Side-chain substitutions in a minibinder against BolA

The target is the cell division protein BolA from Pseudomonadota.

Target sequence: MSVQSTIENKLNEALKPAFLEVVNESHQHAGHAHGSTDSHFKAVIVSSAFDGVGMVARHQHVYKILAEMMNNPIHALVLKTYTAEEWQKQQG

Starting minibinder: DEEEEEDEEEFEELGLDEEDATFFFTRAYTMRNIFRREEAGPEASSPAFENLVETIYTHAERLARRSNIPLEDAIRLLVRLVRRALRQ

Computed backbone of the complex, before any changes:
């Protein structure tokens, strides 16, 4: 199973998101040769699990879900977290 | 949770946004896993421990400049997040 699929599976199971996009951005860092594969990811997460939850608590929760993958192999993980209401406003 | 409420208040007080949170948490959980992988036998005097302390200060300095906050605040916040991550 790929690193991206593992991230997606863990987030889907834990947060049951209405929308989930995981992007492997490692190629944008290919100038760092042997360390670039499956190293940089961005996740956009829309979930009702974030309703009434502060921004810091959202991040804490997501990083806890993915904790064992940080530096093994994820070198950088960029998060954008939304409730359904926030996501709708952002698209308008 | 009292720790999360304190973090929310500190983030707001320091003017930190979602991008800042991403940088702080990424560093904290990376260091958690580095420390666990390099954990030495019984003692804090191991080279891995000394490297972890130095790494914390180095990253806190970068975070402080990136987020435009005092170094002391970046250190305190990063250390708190690393300690919490190590409990997980």
């Amino acid at each position: 199973m790929s690193v991206q699929s593992t991230i997606e599976n863990k987030l889907n199971e834990a947060l049951k998101p209405a929308f989930l996009e995981v992007v492997n951005e490692s190629h944008q860092h290919a100038g760092h040769a042997h360390g670039s594969t499956d190293s940089h990811f961005k996740a956009v997460i829309v979930s009702s699990a974030f309703d009434g939850v502060g921004m810091v608590a959202r991040h804490q929760h997501v990083y806890k879900i993915l904790a064992e993958m940080m530096n093994n192999p994820i070198h950088a993980l960029v998060l954008k977290t939304y409730t359904a209401e926030e996501w709708q406003k952002q698209q308008g | 949770d009292e720790e999360e409420e304190e973090d929310e208040e500190e983030f707001e007080e320091l003017g930190l946004d979602e991008e800042d949170a991403t940088f702080f948490f990424t560093r904290a959980y990376t260091m958690r896993n580095i420390f666990r992988r390099e954990e030495a036998g019984p003692e804090a005097s191991s080279p891995a421990f000394e490297n972890l302390v130095e790494t914390i200060y180095t990253h806190a300095e970068r975070l402080a400049r990136r987020s435009n906050i005092p170094l002391e605040d970046a250190i305190r916040l990063l250390v708190r997040l690393v300690r919490r991550a190590l409990r997980q």

All structures and binding effects described here come from computation, and none has been measured.

The first trial puts isoleucine in place of the binder's Thr30, a second-helix residue that rests against Asn71 in a BolA loop. By the model, the variant is far less likely to bind than the starting design, which remains the incumbent, the best design so far. No reliable pose emerges. Isoleucine trades a hydroxyl for hydrocarbon, but one modest contact does not explain so large a loss in this background.

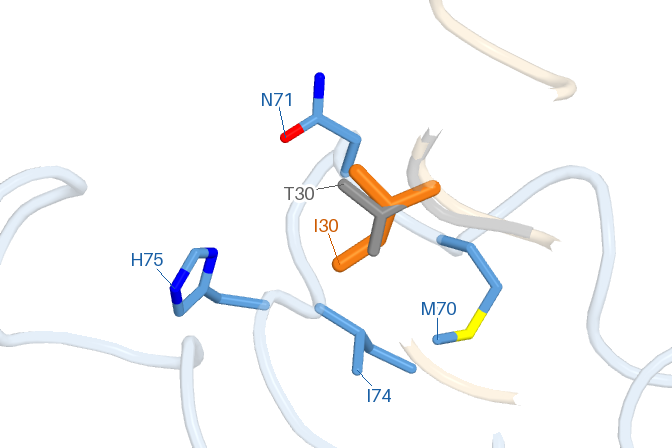
Isoleucine (new, orange) in place of Thr30 (old, gray), with BolA's Met70, Asn71, Ile74 and His75 (blue). These views use one predicted model apiece and draw its polar contacts as dashes; the text goes by what most predictions agree on, which may be fewer bonds.

Asparagine next takes the place of Thr26, on the same helix, which hydrogen-bonds to BolA's Tyr63 and to the backbone of its Leu77. The modelled likelihood of binding is essentially unchanged, and threonine stays. Asn26 keeps both bonds and lies against the target's Tyr63, Ala76 and Leu77. An amide can apparently do the hydroxyl's work here, with no benefit from the extra packing.

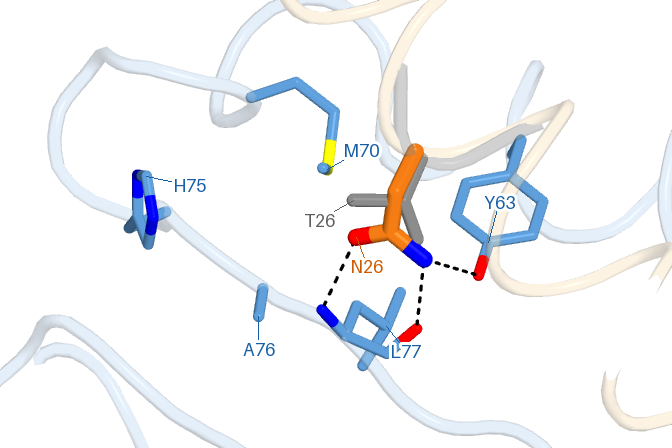
Asparagine in place of Thr26, with BolA's Tyr63, Met70, His75, Ala76 and Leu77.

In the binder's first helix, glutamine is tried in place of Glu4, which sits against BolA's Ala57. The model finds this design more likely to bind, and it becomes the incumbent. Gln4 only grazes the target's Ala57 and Gln60, so closer contact does not account for the gain. Removing a charge from a very acidic helix may ease repulsion within the binder.

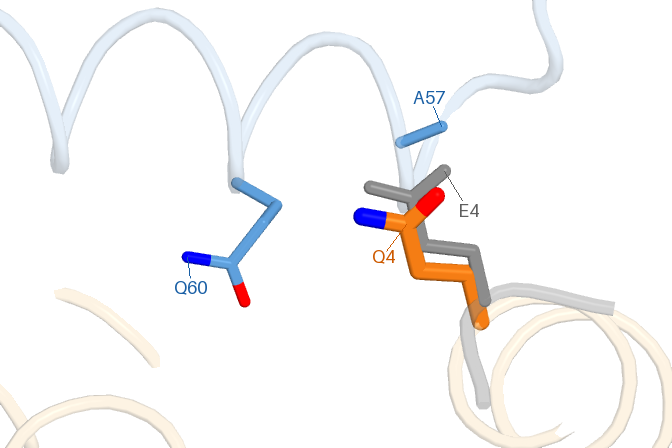
Glutamine in place of Glu4, with BolA's Ala57 and Gln60.

The fourth trial has valine in place of Thr22, in the second helix. The threonine touches Val78 on a BolA strand and hydrogen-bonds to the backbone of the adjacent Leu79, while its own backbone bonds to the target's Tyr63. Predicted binding becomes far less likely, and the model cannot place the binder with confidence. Valine has nearly threonine's shape but no hydroxyl, which suggests that this site needs a polar partner for the strand's backbone.

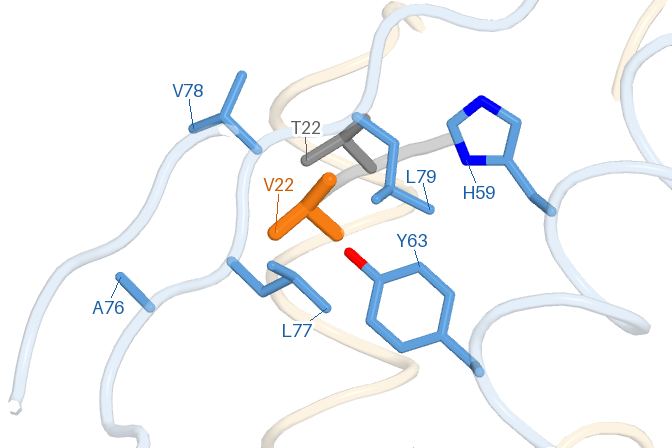
Valine in place of Thr22, laid onto the earlier design's pose, with BolA's His59, Tyr63, Ala76, Leu77, Val78 and Leu79.

Two second-helix substitutions follow together, serine in place of Tyr29 and phenylalanine in place of Asn33. The tyrosine hydrogen-bonds to BolA's Gln60 and covers its Tyr63, Ala67 and Met70, and the asparagine bonds to the backbone of the target's Ala67 and Met70. This variant is much less likely to bind, by the model, and has no dependable pose. Serine cannot span the ring's surface, and phenylalanine cannot supply the amide's hydrogen bonds. Either loss could be responsible.

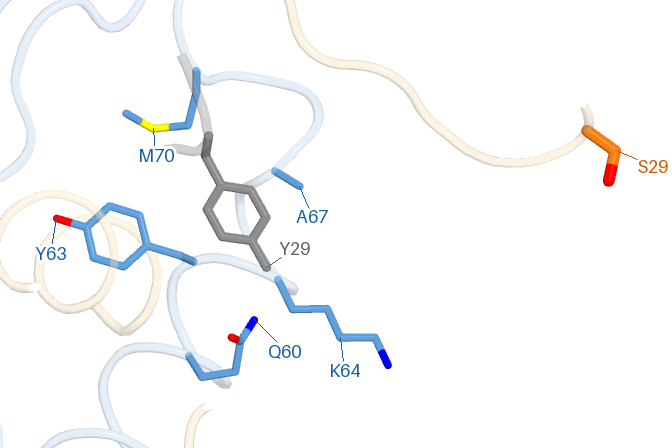
Serine in place of Tyr29, laid onto the earlier design's pose, with BolA's Gln60, Tyr63, Lys64, Ala67 and Met70.

The sixth trial places tyrosine at both Phe25 and Arg37 of the second helix. Phe25 lies across Val56, His59, Gln60 and Tyr63 of a BolA helix, whereas Arg37 merely brushes the target's Asn71 and Asn72. The computed likelihood of binding falls steeply. Tyr25 retains the old ring's neighbors, and Tyr37 finds no lasting partner. The hydrogen bond to BolA's His59 shifts from the binder's Glu18 to Thr22, and the binder's Arg84 loses its bond to the target's Gln60. An added hydroxyl may be awkward in the packing around position 25, although the two substitutions are not separated.

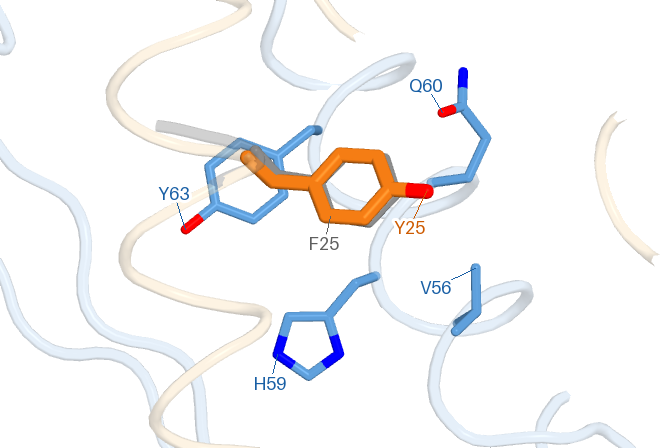
Tyrosine in place of Phe25, with BolA's Val56, His59, Gln60 and Tyr63.

Alanine in place of Glu8 is then combined with valine in place of Phe25. From the first helix, Glu8 touches BolA's Gly54 and Val56 and hydrogen-bonds to the backbone of Val56 and Ala57, beside the patch that Phe25 covers. The model rates the pair far less likely to bind and settles on no trustworthy pose. A carboxylate suits the free backbone NH groups at the start of a helix, so the variant probably gives up a helix cap as well as aromatic packing. The share of each is unknown.

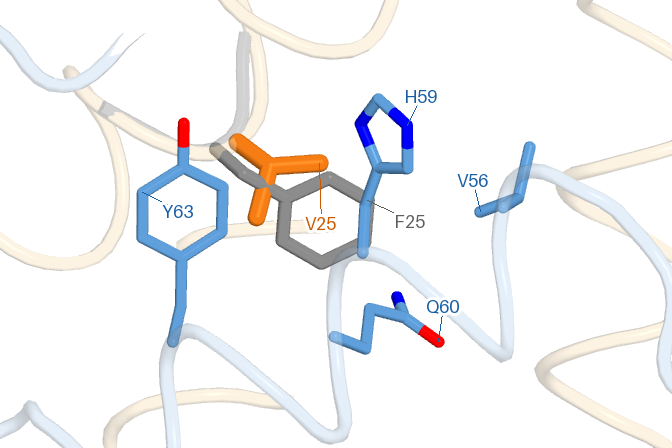
Valine in place of Phe25, with BolA's Val56, His59, Gln60 and Tyr63.

The eighth trial puts serine in place of Thr22, the residue that meets BolA's Tyr63, Val78 and Leu79. Binding is more likely, by the model, and Ser22 joins Gln4 in the incumbent. Serine preserves the threonine's contacts and adds side-chain and backbone hydrogen bonds to the target's His59, while the binder's Glu18 now bonds to that histidine through its backbone instead of its side chain. Read alongside valine, the result suggests that the hydroxyl is the useful part of threonine, and that dropping the methyl lets it fit better between helix and strand.

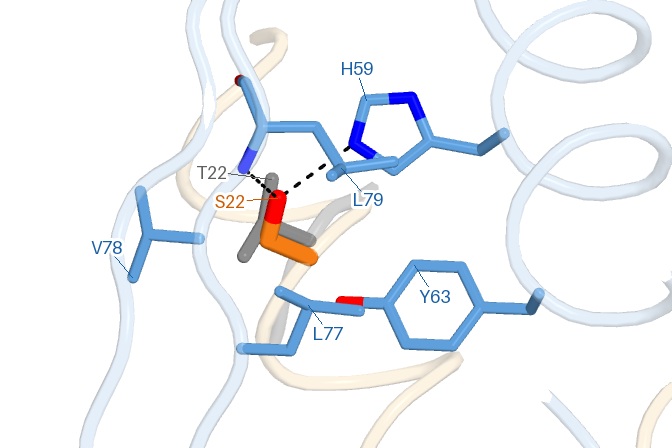
Serine in place of Thr22, with BolA's His59, Tyr63, Leu77, Val78 and Leu79.

Asparagine is tried in place of Arg37, which makes only glancing contact with BolA's Asn71 and Asn72. The variant is about as likely to bind as the incumbent, by the model, and is not adopted. Asn37 has no persistent contact with the target, so the arginine's reach and charge seem dispensable at this edge.

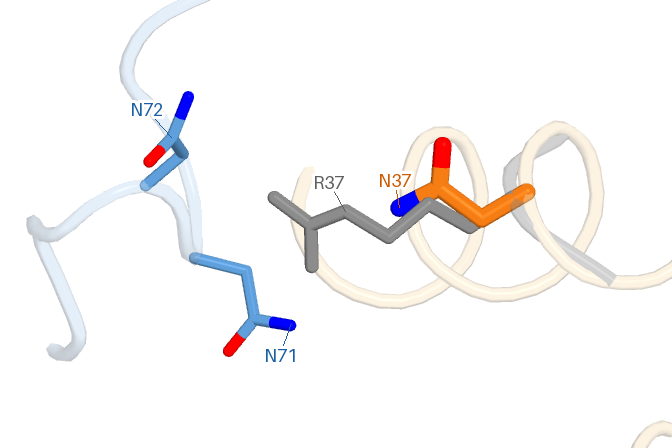
Asparagine in place of Arg37, with BolA's Asn71 and Asn72.

The tenth trial pairs serine in place of Asp17, a loop residue that skims BolA's Met55, with arginine in place of the binder's Glu54, which lies in the third helix without a steady target contact. The model judges the result more likely to bind, and both substitutions enter the incumbent. Ser17 still only skims Met55 and Arg54 remains out of contact, though the binder's Ala21 now rests on that methionine. Direct contacts explain little. A less negative charge or a better-seated loop could help, and neither substitution can be credited alone.

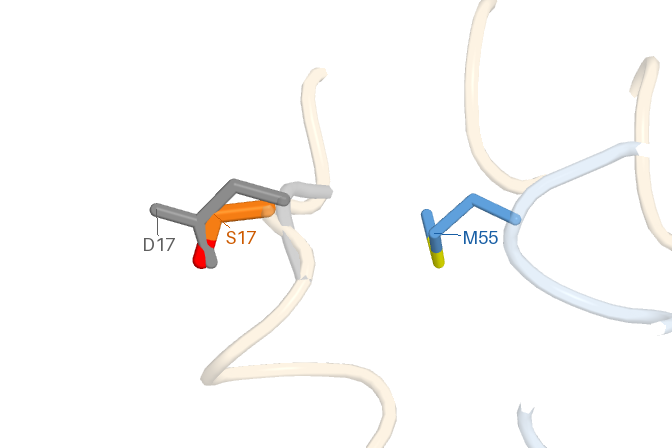
Serine in place of Asp17, with BolA's Met55.

Valine in place of Phe25 now appears by itself, removing the ring that spans BolA's Val56, His59, Gln60 and Tyr63. The design is far less likely to bind in the prediction. Val25 no longer reaches the target's Val56. The binder's Asp7 also leaves Val56, Tyr29 loses its hydrogen bond to BolA's Gln60, and Arg32 loses its salt bridge to BolA's Glu68. New packing by the binder's Phe11 and Thr26 does not compensate. The ring probably both fills this patch and steadies the contacts around it.

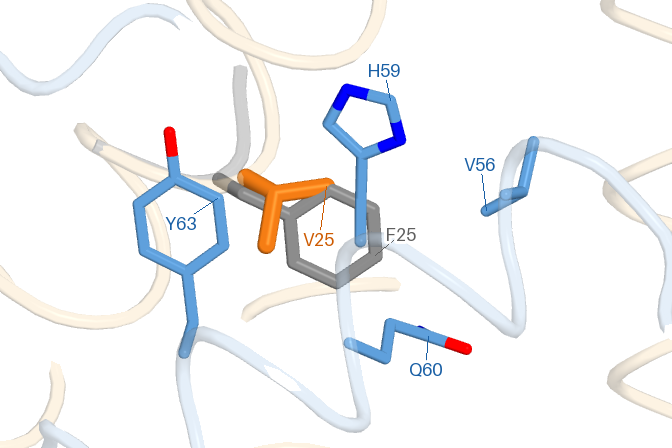
Valine in place of Phe25, with BolA's Val56, His59, Gln60 and Tyr63.

The twelfth trial combines leucine in place of Ala21 with isoleucine in place of Thr30, both in the second helix. The alanine lies against BolA's Met55 and His59, and the threonine against its Asn71. By the model, binding is much less likely. Both new residues touch more of the target, Leu21 adding Val56 and Ile30 adding Met70 and His75. Yet Ser22 loses its side-chain bond to BolA's His59, and Glu18 reverts to bonding that histidine through its side chain. Leucine may crowd this polar network, though the pair alone cannot establish that.

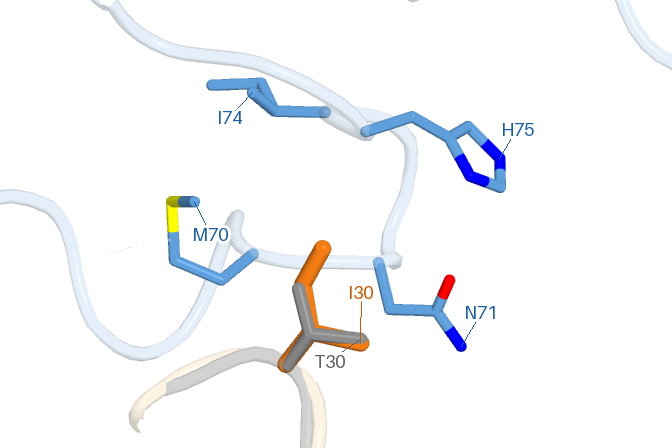
Isoleucine in place of Thr30, with BolA's Met70, Asn71, Ile74 and His75.

Isoleucine in place of Thr30, next to BolA's Asn71, is then tested singly on the incumbent. The model finds it neither more nor less likely to bind, and threonine is retained. Ile30 touches the target's Met70, Asn71 and His75 to no evident advantage. This points to Leu21, alone or in combination, as the source of the preceding loss. It also shows that background matters, since the same substitution is very costly in the starting design, for reasons the contacts do not reveal.

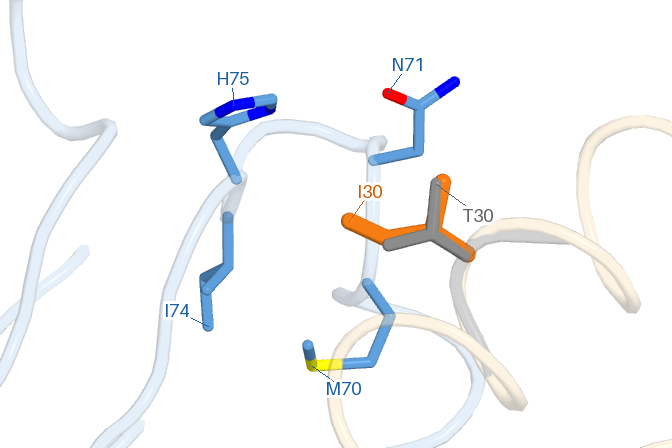
Isoleucine in place of Thr30 as a single substitution, with BolA's Met70, Asn71, Ile74 and His75.

Glycine goes in place of Arg27, a second-helix residue that hydrogen-bonds to the backbone of BolA's His75. The variant is less likely to bind, according to the model. Gly27 makes no sustained contact with the target. The missing bond is one plausible cause, and glycine's tendency to loosen a helix is another.

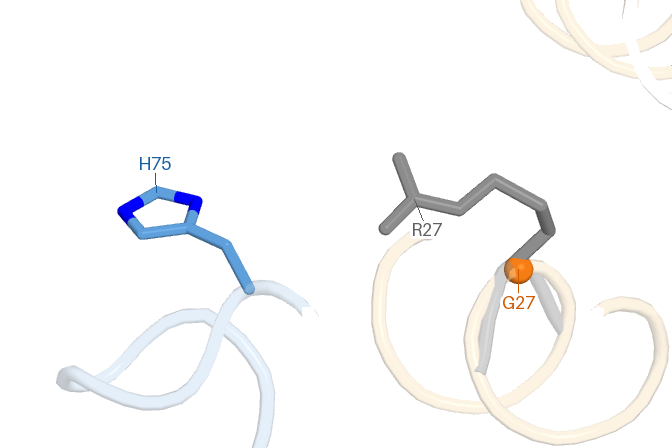
Glycine in place of Arg27, with BolA's His75.

The fifteenth trial joins valine in place of Phe25 to asparagine in place of Thr26. In the incumbent, the ring covers BolA's Val56, His59, Gln60 and Tyr63, while the threonine touches its Met70 and bonds to Tyr63 and the Leu77 backbone. The model makes binding less likely, though the drop is smaller than for valine alone. Val25 again misses the target's Val56, and Tyr29 again loses its bond to Gln60. Asn26 bonds to the backbone of BolA's His75 and Leu77 but no longer to Tyr63. The new backbone bond may partly offset the missing ring.

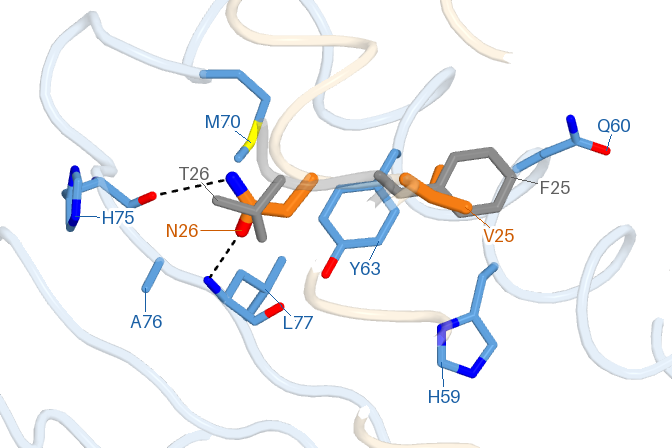
Valine in place of Phe25 and asparagine in place of Thr26, with BolA's His59, Gln60, Tyr63, Met70, His75, Ala76 and Leu77.

In the fourth helix, valine takes the place of Ala85, which has no regular contact with BolA. The predicted likelihood of binding hardly moves, and alanine stays. Val85 lightly touches the target's Gln60, and the binder's Phe11 gains contact with Met55. Meanwhile Arg84's packing and Gln88's hydrogen bond at BolA's Gln60 disappear, as does Arg32's salt bridge to its Glu68. These peripheral contacts appear to be exchangeable at little net cost.

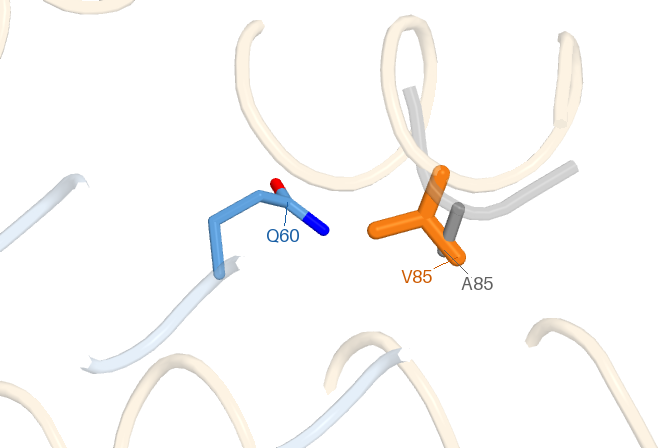
Valine in place of Ala85, with BolA's Gln60.

The seventeenth trial puts methionine in place of Phe25, over BolA's Val56, His59, Gln60 and Tyr63. This design is far less likely to bind, by the model. Like valine, Met25 keeps the other neighbors but misses Val56, and the binder's Arg84 loses its hydrogen bond to the target's Gln60. Hydrophobicity alone is apparently insufficient, and the patch seems to favor a broad, rigid, unsubstituted ring.

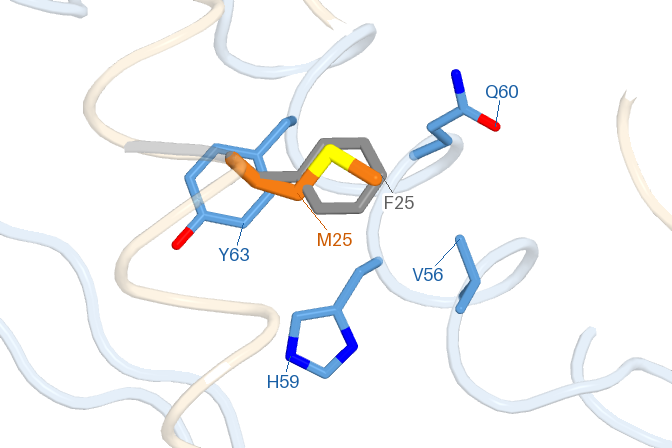
Methionine in place of Phe25, with BolA's Val56, His59, Gln60 and Tyr63.

The best design overall is the incumbent from the tenth trial, carrying Gln4, Ser17, Ser22 and Arg54. By the model, it is far more likely to bind than the starting design, and its interface is predicted with confidence.

Final minibinder: DEEQEEDEEEFEELGLSEEDASFFFTRAYTMRNIFRREEAGPEASSPAFENLVRTIYTHAERLARRSNIPLEDAIRLLVRLVRRALRQ

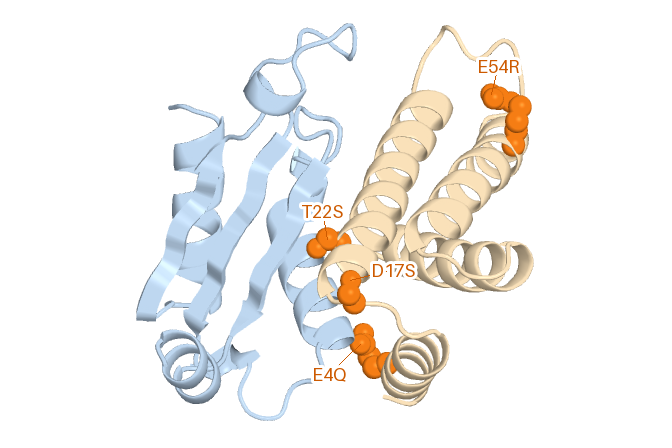
The final complex, with BolA in pale blue, the binder in pale orange and the side chains that differ from the start as orange spheres.

Against BolA, the predictions favor an interface carried by the binder's second helix. Position 25 is best served by phenylalanine, spread over the target's Val56, His59, Gln60 and Tyr63. Position 22 needs a small hydroxyl side chain, preferably serine, to link BolA's His59 with the Leu79 backbone, and position 21 appears best left as alanine. Threonine or asparagine suits position 26 beside the target's strand, and arginine at 27 reaches the His75 backbone. The binder's Glu8, Tyr29 and Asn33 are worth preserving, although they are varied only in pairs. Away from the center, the model favors glutamine at 4 and the combination of Ser17 and Arg54, all of which remove acidic side chains.

The predictions argue against valine or methionine at 25 and probably tyrosine too, against valine at 22, added bulk at 21 and glycine at 27. Isoleucine at 30 is at best neutral, and the single substitutions at 37 and 85 make little difference. Touching more of BolA brings no dependable gain, and the model prefers designs that keep the central ring and its neighboring hydrogen bonds in place.